Side-chain swaps in a minibinder against dTDP-4-dehydrorhamnose 3,5-epimerase

The target was dTDP-4-dehydrorhamnose 3,5-epimerase from Pseudomonadota.

Target sequence: MSDFGTGGSIAQINHTLTRGRGTIRGMHYQRPRHDEAKFVSCLEGVIFDVAIDIRPDSPTNLQWHGEILSAENARSMMIPGGFAHGFQTLTENCELVYLHDKPYAPESEGGLNPLDPRLAISWPLEMAQMSERDRAFAFIPG

Starting binder: MRLEFTMNGTYYVFDIERDPDTGNVGRGVLTEYDENDLDPAKAIYYDVIFQLFPDISTFVTRRRRQ

In silico complex, binder last:
């Protein structure tokens, strides 16, 4: 295993494969002081990629922004620290690359339910599939 | 495939290679530049080796080049 070099801000690079169409993953974040920025790119397939502002004092708190990312359109999404991230696959066999500026910190990990009515995310496919863990995230009170 | 972006004042170029026989992502090169000075002689290059598993999520390793 190599170390990440000095001077660079990228701490972790992941490649993932999500096989099922319509799968929703998210909405994931890490708490301060492990809040992370990530650059998300789609290498194969098509996804609807979503960032949610979770900064408590932000004028856009709990607002979301979504983009279609695919290998063909070559779009990527830069998600700053203080935002939660999730996506829905729109095709089978989606491959993503993530470049993170902080390492994975499981003690700081948090999540929001992707179907929370307070978020009102306009997922393109109505028949979503989610992991048991992501389905279990609580709805935002109030 | 080539990804380009700026994060925290550093400009990145990430070149990702697929094995032409299998189609799998296996290697990449991450290049760091000063955002205001894109001189290749001053850039820092990292070899990135992906270790892919058949599961939904994989962790990949990065190796410093040079």
């Amino acid at each position: 295993m190599s170390d990440f070099g000095t001077g660079g801000s990228i701490a972790q690079i992941n490649h993932t494969l999500t096989r099922g169409r319509g799968t929703i993953r998210g909405m994931h974040y890490q708490r301060p002081r492990h809040d992370e920025a990530k650059f998300v790119s789609c290498l194969e397939g098509v996804i609807f990629d979503v960032a949610i502002d979770i900064r408590p004092d932000s004028p856009t708190n709990l607002q979301w922004h979504g983009e279609i990312l695919s290998a063909e359109n070559a779009r990527s999404m830069m998600i700053p620290g203080g935002f939660a991230h999730g996506f829905q696959t729109l095709t089978e066999n989606c491959e993503l690359v993530y470049l993170h500026d902080k390492p994975y910190a499981p003690e700081s990990e948090g999540g929001l339910n992707p179907l929370d009515p307070r978020l009102a995310i306009s997922w393109p496919l109505e028949m979503a599939q989610m992991s048991e863990r992501d389905r279990a995230f609580a709805f935002i009170p109030g | 495939m080539r990804l380009e972006f700026t994060m925290n004042g550093t400009y990145y170029v990430f070149d990702i290679e697929r094995d032409p026989d299998t189609g799998n992502v296996g290697r990449g090169v991450l290049t760091e530049y000063d955002e205001n000075d894109l001189d290749p002689a001053k850039a820092i290059y990292y070899d990135v080796i992906f270790q892919l598993f058949p599961d939904i999520s994989t962790f990949v390793t990065r190796r410093r080049r040079q």

All structures and binding outcomes here were predicted by computation, and none was measured.

1. The binder with Arg18 to His and Glu32 to His was predicted to bind the target less avidly than the starting design, which served as the first reference. The swaps replaced charged side chains on the second and third strands with mostly neutral rings. Neither binder could be placed reliably on the target, so no contact explained the drop.

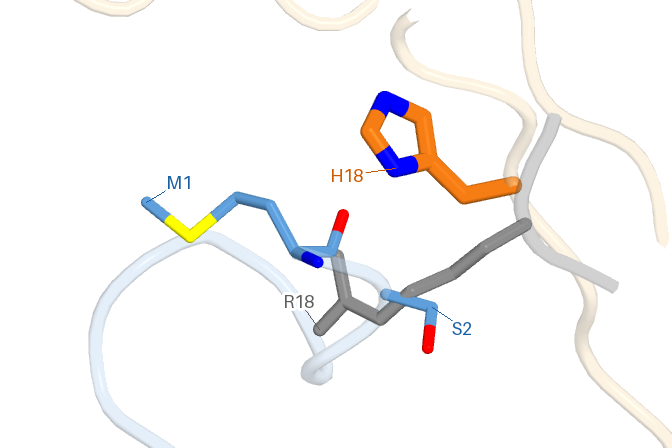
Arg18 to His near target Met1 and Ser2, with the old binder laid onto the new pose; the old side chain is gray, the new one orange and the target's residues blue. The close-ups each come from a single predicted structure, whose polar contacts are dashed; only those that persist from model to model count as bonds in the text.

2. The thing to know about Phe14 to Met with Leu30 to Phe is that the pair weakened the modelled interaction. The binder's second strand traded an aromatic ring for a flexible chain, while its third strand gained a ring. Both sites stayed hydrophobic, so shape may have mattered, but the pose was uncertain before and after.

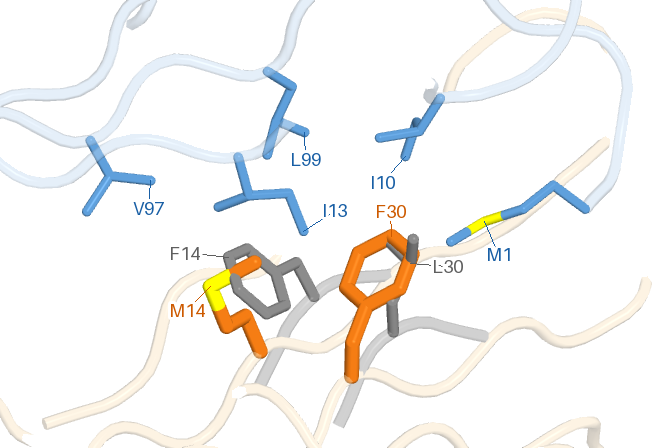
Phe14 to Met and Leu30 to Phe, with target Met1, Ile10, Ile13, Val97 and Leu99.

3. When it came to Arg18 to Val and Tyr46 to Ile, predicted binding got worse. Branched residues like these generally suit strands, here the second and fourth, but they cannot make the side-chain hydrogen bonds of arginine or tyrosine. Without a dependable pose, that loss could not be tied to the result.

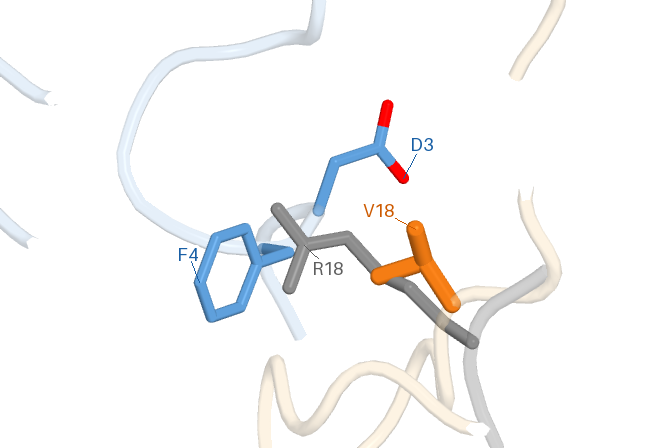
Arg18 to Val near target Asp3 and Phe4, with the old binder laid onto the new pose.

4. Following Met7 to Arg and Ile56 to Leu, the target was expected to be bound less well than by the reference. One swap put a charge in place of a hydrophobic chain on the first strand, and the other only moved a branch point on the fifth. The binding geometry remained unresolved, and neither could be blamed alone.

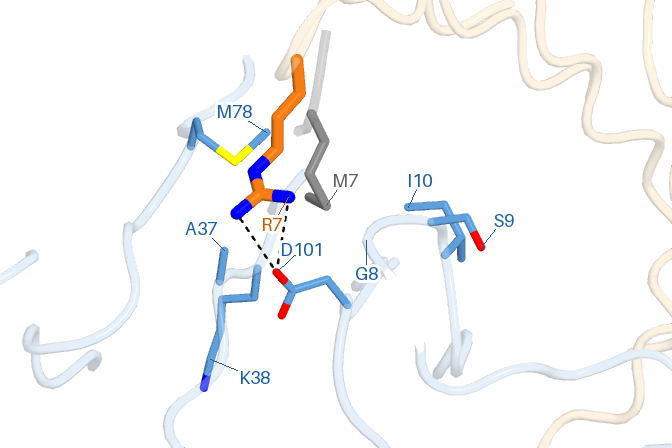
Met7 to Arg, with target Ser9, Ile10, Ala37, Lys38, Met78 and Asp101.

5. The variant carrying Leu30 to Arg and Phe50 to Ile was computed to bind less avidly than the reference. Both swaps reduced the hydrophobic surface offered by the binder's third and fourth strands. That was a possible cost, though there were no trustworthy contacts to check it against.

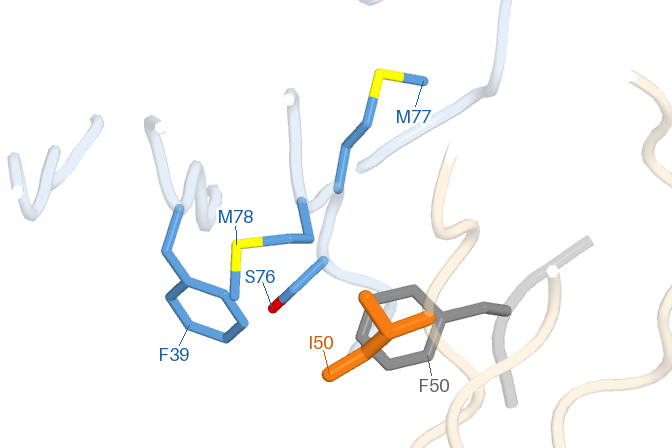
Phe50 to Ile near target Phe39, Ser76, Met77 and Met78, with the old binder superimposed on the new pose.

6. Swapping Leu30 to Asp and Phe50 to Leu weakened the predicted interaction, again with no settled pose. Both a positive and a negative charge at binder position 30 had now fared poorly, but each came with the loss of the ring at position 50, so the effects could not be separated. The starting design remained the reference.

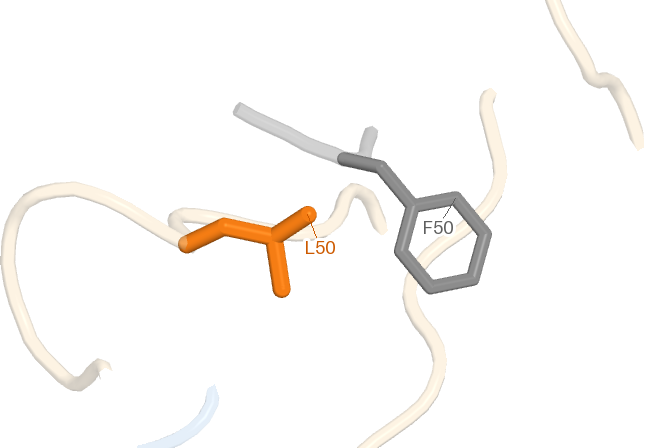
Phe50 to Leu, with the old binder laid onto the new pose and no target residue near enough to draw.

7. Now, with Thr10 to Phe, modelled binding to the target got better. The binder took up a credible pose, in which the new ring on its second strand just grazed target Gly8 and Ser9. Small loop residues leave backbone exposed for a flat ring to lie against, but so light a touch hardly explained the gain, and the ring may also have steadied the binder's own sheet. This variant became the reference.

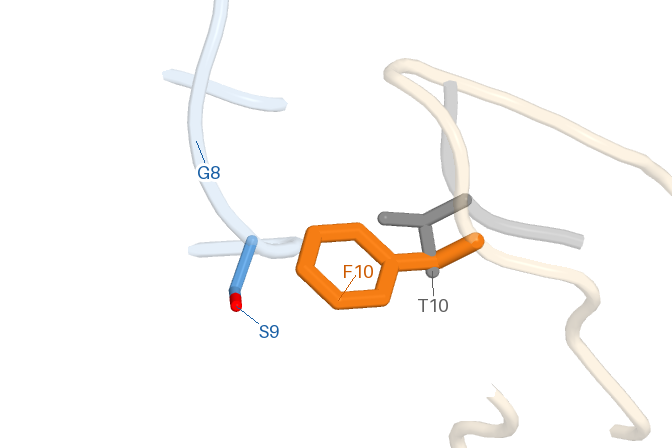
Thr10 to Phe, with target Gly8 and Ser9.

8. Following Ile56 to Asp and Arg62 to Val, the target was predicted to be bound far better than by the reference. Neither of the old fifth-strand residues had kept a steady hold on the target. Binder Asp56 now lay against target Leu17 and formed a salt bridge with target Arg19. Binder Val62 nestled against target Ser2, Phe4 and Ile13, and its backbone hydrogen-bonded to that of target Asp3.

Both swaps made chemical sense, with an acid facing a base and a compact, strand-favoring residue facing hydrophobic side chains, but their shares of the gain were unknown. The pose also shifted, bringing binder Phe5 onto target Met78 and taking binder Leu30 off target Ile10. Both swaps were carried forward.

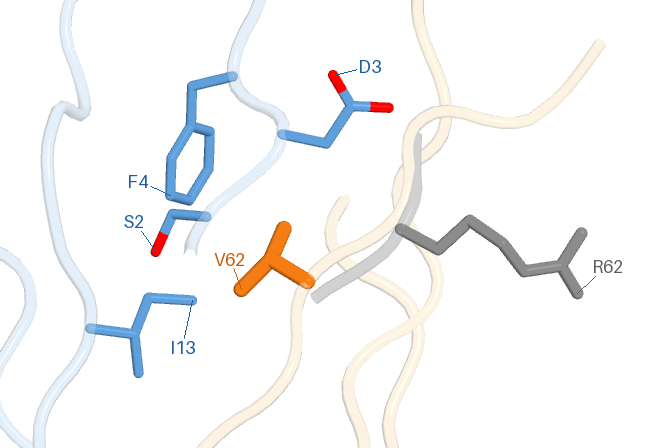
Arg62 to Val near target Ser2, Asp3, Phe4 and Ile13, with the old binder overlaid on the new pose.

9. The binder with Phe50 to Leu and Pro54 to Asp was expected to bind less avidly than the new reference. On the fourth strand, Phe50 had spanned target His15 and Val97, whereas the smaller leucine reached only His15. Binder position 54, in a loop, had no lasting contact in either form. The salt bridge from binder Asp56 to target Arg19 also disappeared, as did the packing of binder Phe14 on target Ile13. The shorter reach or a loop loosened by losing proline could have been responsible.

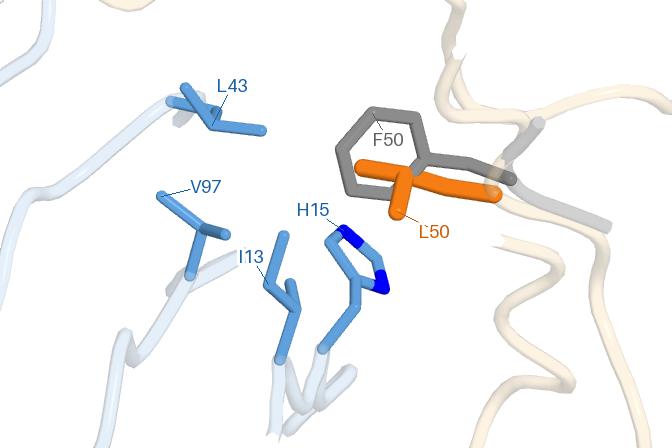
Phe50 to Leu, with target Ile13, His15, Leu43 and Val97.

10. The thing to know about Phe5 to Met with Val62 to Phe is that it weakened the computed interaction. On the first strand, Phe5 had covered target Ile10, Phe39, Met78 and Leu99, and methionine kept only Phe39 and Leu99. Binder Phe62 reached additional target residues, Ile10, Ala11 and Gln12, but gave up target Ser2 and the backbone hydrogen bond to target Asp3. The bulkier ring may have pushed the backbones apart, and its broader contact did not rescue the pair.

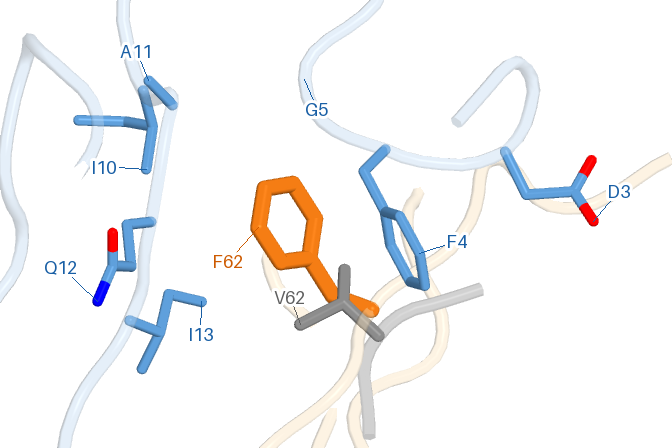
Val62 to Phe, with target Asp3, Phe4, Ile10, Ala11, Gln12 and Ile13.

11. When it came to Phe5 to Leu and Val25 to Ala, predicted binding got worse. Leucine held on to target Phe39, Met78 and Leu99 but missed Ile10. Nearby, binder Met7 came away from target Ile10 and Lys38, and binder Asn8 lost its hydrogen bond to target Ser9. Neither valine nor alanine at binder loop position 25 touched the target consistently, although an indirect cost from that swap could not be excluded.

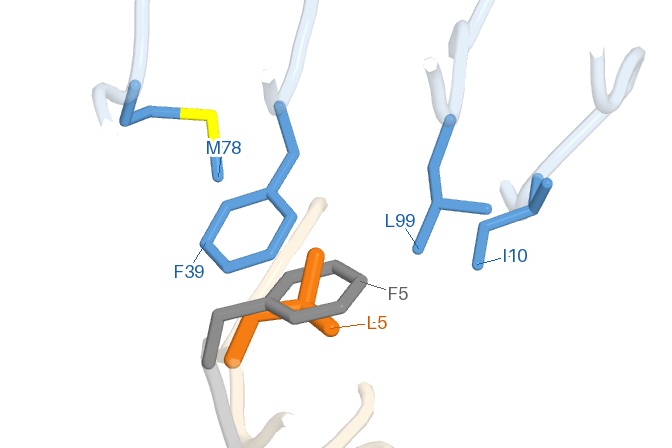
Phe5 to Leu, with target Ile10, Phe39, Met78 and Leu99.

12. Following Phe5 to Ile alone, the target was modelled as bound far worse than by the reference. Of the hydrophobic patch under the ring, isoleucine retained only target Phe39, and neighboring binder Leu3 lost its own contact with that residue. Isoleucine branches right next to the backbone, which probably left its bulk poorly placed to reach target Met78 and Leu99. Being hydrophobic was evidently not enough here.

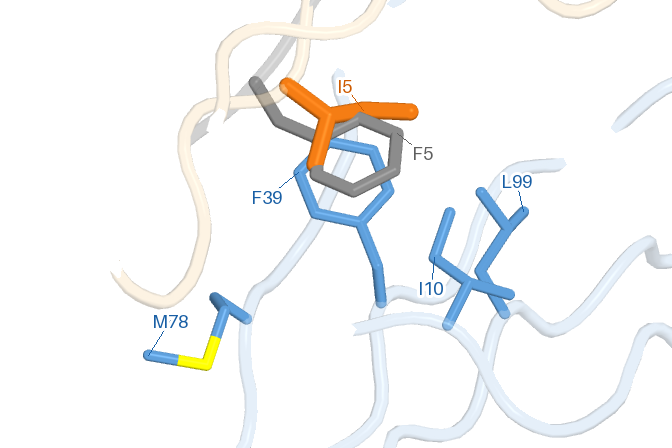
Phe5 to Ile, with target Ile10, Phe39, Met78 and Leu99.

13. The binder with Tyr12 to Phe was predicted to bind less avidly than the reference. From the second strand, tyrosine had rested on target Ser9 and Ile10 and hydrogen-bonded to their backbone. Phenylalanine kept only the packing against Ile10, and binder Asn8 also lost its bond to target Ser9. Since the swap removed just a hydroxyl, that group likely helped pin this target loop by satisfying its exposed backbone.

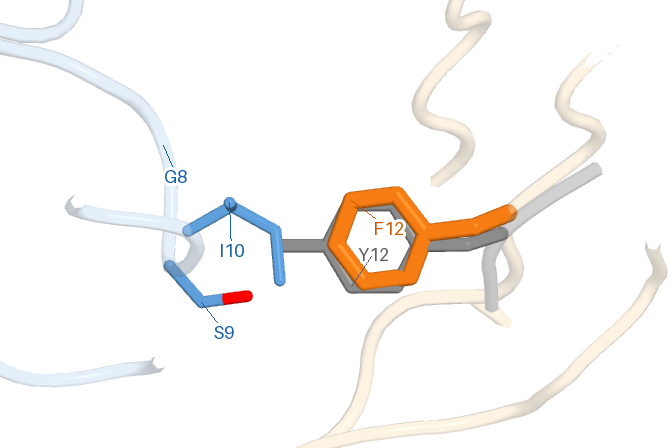
Tyr12 to Phe, with target Gly8, Ser9 and Ile10.

14. The point about Met7 to Gln is that it greatly weakened the predicted interaction. This first-strand methionine had fitted among target Ile10, Ala37, Lys38, Met78 and Asp101. Glutamine instead lay against target Ser9, with a backbone hydrogen bond there and another hydrogen bond to target Asp101. The two side chains are similar in length, so polarity was the likely problem: an amide is costly to take out of water, and its new bonds apparently did not repay the lost packing.

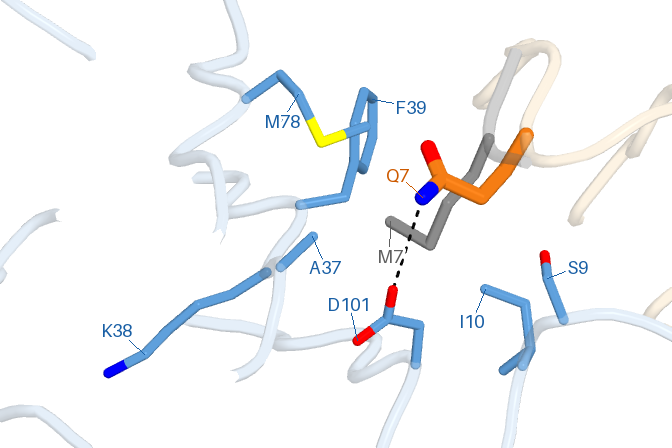
Met7 to Gln, with target Ser9, Ile10, Ala37, Lys38, Met78 and Asp101.

15. As for Met1 to Leu, computed binding stayed about where it was. At the start of the first strand, leucine kept the contact with target Leu43 and let go of target Ala71, suggesting that the latter mattered little. Elsewhere, binder Leu30 gained target Ile10 while binder Leu52 lost target Leu17. The swap was not carried forward.

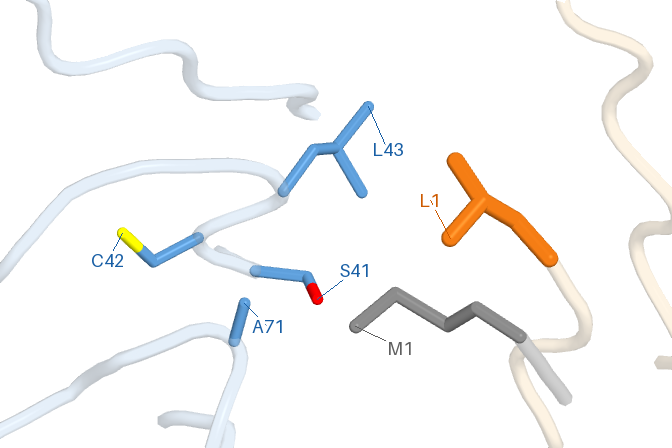
Met1 to Leu, with target Ser41, Cys42, Leu43 and Ala71.

16. After Phe14 to Asp and Glu32 to Gly, the target was expected to be bound far worse than by the reference, and the binder could no longer be positioned with confidence. Its second-strand Phe14 had sat on target Ile13 and Leu99, while its third-strand Glu32 had only brushed target Gly8 and Ser9. A carboxylate facing that hydrophobic surface was a plausible cause, but glycine could also have destabilized the sheet.

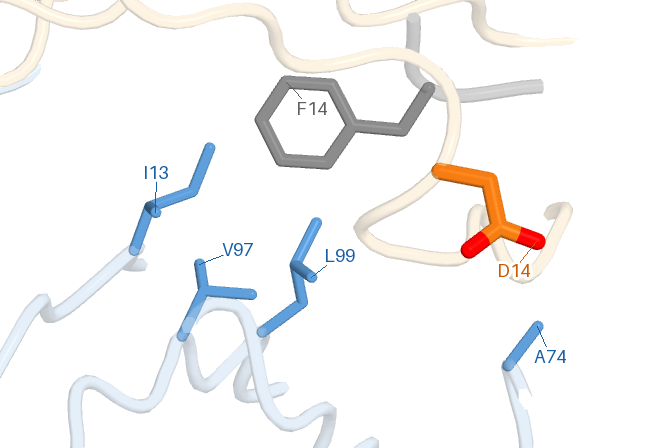
Phe14 to Asp near target Ile13, Ala74, Val97 and Leu99, with the variant laid onto the earlier design's pose.

17. The binder with Phe5 to Leu and Phe59 to Lys was predicted to bind more avidly than the reference. As in variant 11, leucine met target Phe39, Met78 and Leu99, but this time binder Met7 stayed on target Ile10 and binder Asn8 kept its bond to target Ser9. On the fifth strand, Phe59 had only skimmed target Met1, and lysine made no persistent contact.

Since the same leucine had lost with a different partner, the companion swap seemed to decide the result. Lysine may suit a water-facing position better than a large hydrophobic ring, though the contacts did not explain the gain. Both swaps were kept.

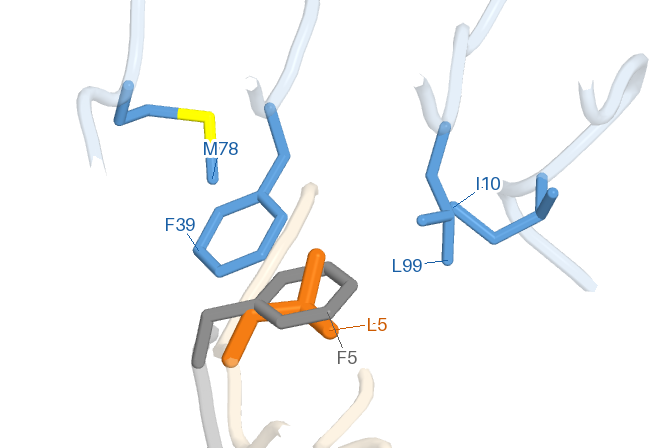
Phe5 to Leu, with target Ile10, Phe39, Met78 and Leu99.

18. The thing to know about Asp56 to Glu with Val60 to Met is that it sharply weakened the modelled interaction relative to the new reference. Glutamate still lay against target Leu17 and Arg19 but formed no salt bridge, suggesting that its extra carbon misplaced the charge. Further along the fifth strand, methionine kept valine's contacts with target Ile13 and Asn14 and added His15. Its length may have crowded the neighboring strand, where binder Tyr46 and Val48 lost their packing on target Phe4 and Ile13, respectively. Neither swap was tested alone.

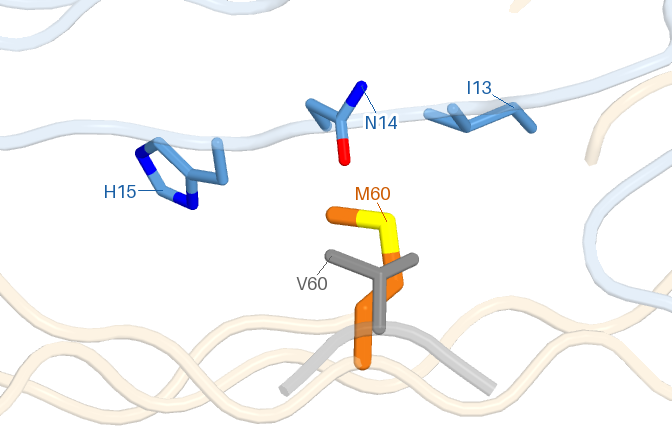
Val60 to Met, with target Ile13, Asn14 and His15.

The best design overall was variant 17, predicted to bind far better than the start. It carried Phe5 to Leu, Thr10 to Phe, Ile56 to Asp, Phe59 to Lys and Arg62 to Val.

Final binder: MRLELTMNGFYYVFDIERDPDTGNVGRGVLTEYDENDLDPAKAIYYDVIFQLFPDDSTKVTVRRRQ

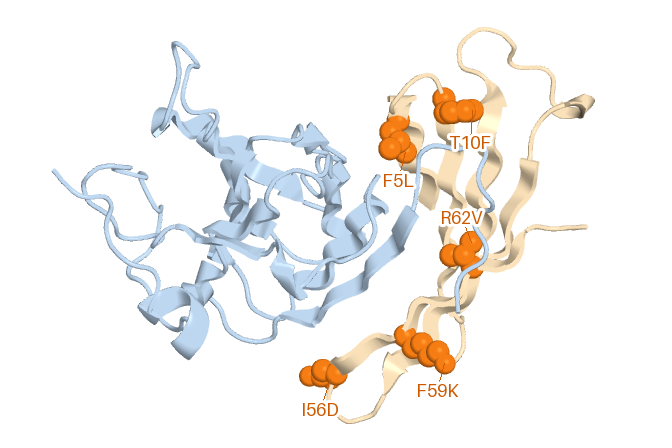
The whole final complex, with the target pale blue, the binder pale orange and the side chains that differ from the start as orange spheres.

Against this target, the predictions favored a hydrophobic sheet face with well-placed polar groups around it. Binder position 5 suited Leu or Phe, reaching target Phe39, Met78 and Leu99. Beside it, binder Met7 covered target Ile10 and Met78, and binder Phe14 covered target Ile13 and Leu99. The target loop from Gly8 to Ile10 was best served by binder Phe10 and the hydroxyl of binder Tyr12, while binder position 1 accepted either Met or Leu.

On the evidence of paired swaps, the predictions also favored binder Phe50 against target His15, a short acid at binder position 56 for target Arg19, and Lys at binder position 59. Compact valines were preferred at binder positions 60 and 62, the latter pairing its backbone with target Asp3. The clearest things to avoid in the binder were Ile at 5, polar Gln at 7 and loss of the hydroxyl at 12. Less certainly, because each came with another swap, the predictions disfavored a charge at 14 or 30, a smaller residue at 50 and larger ones at 56, 60 or 62.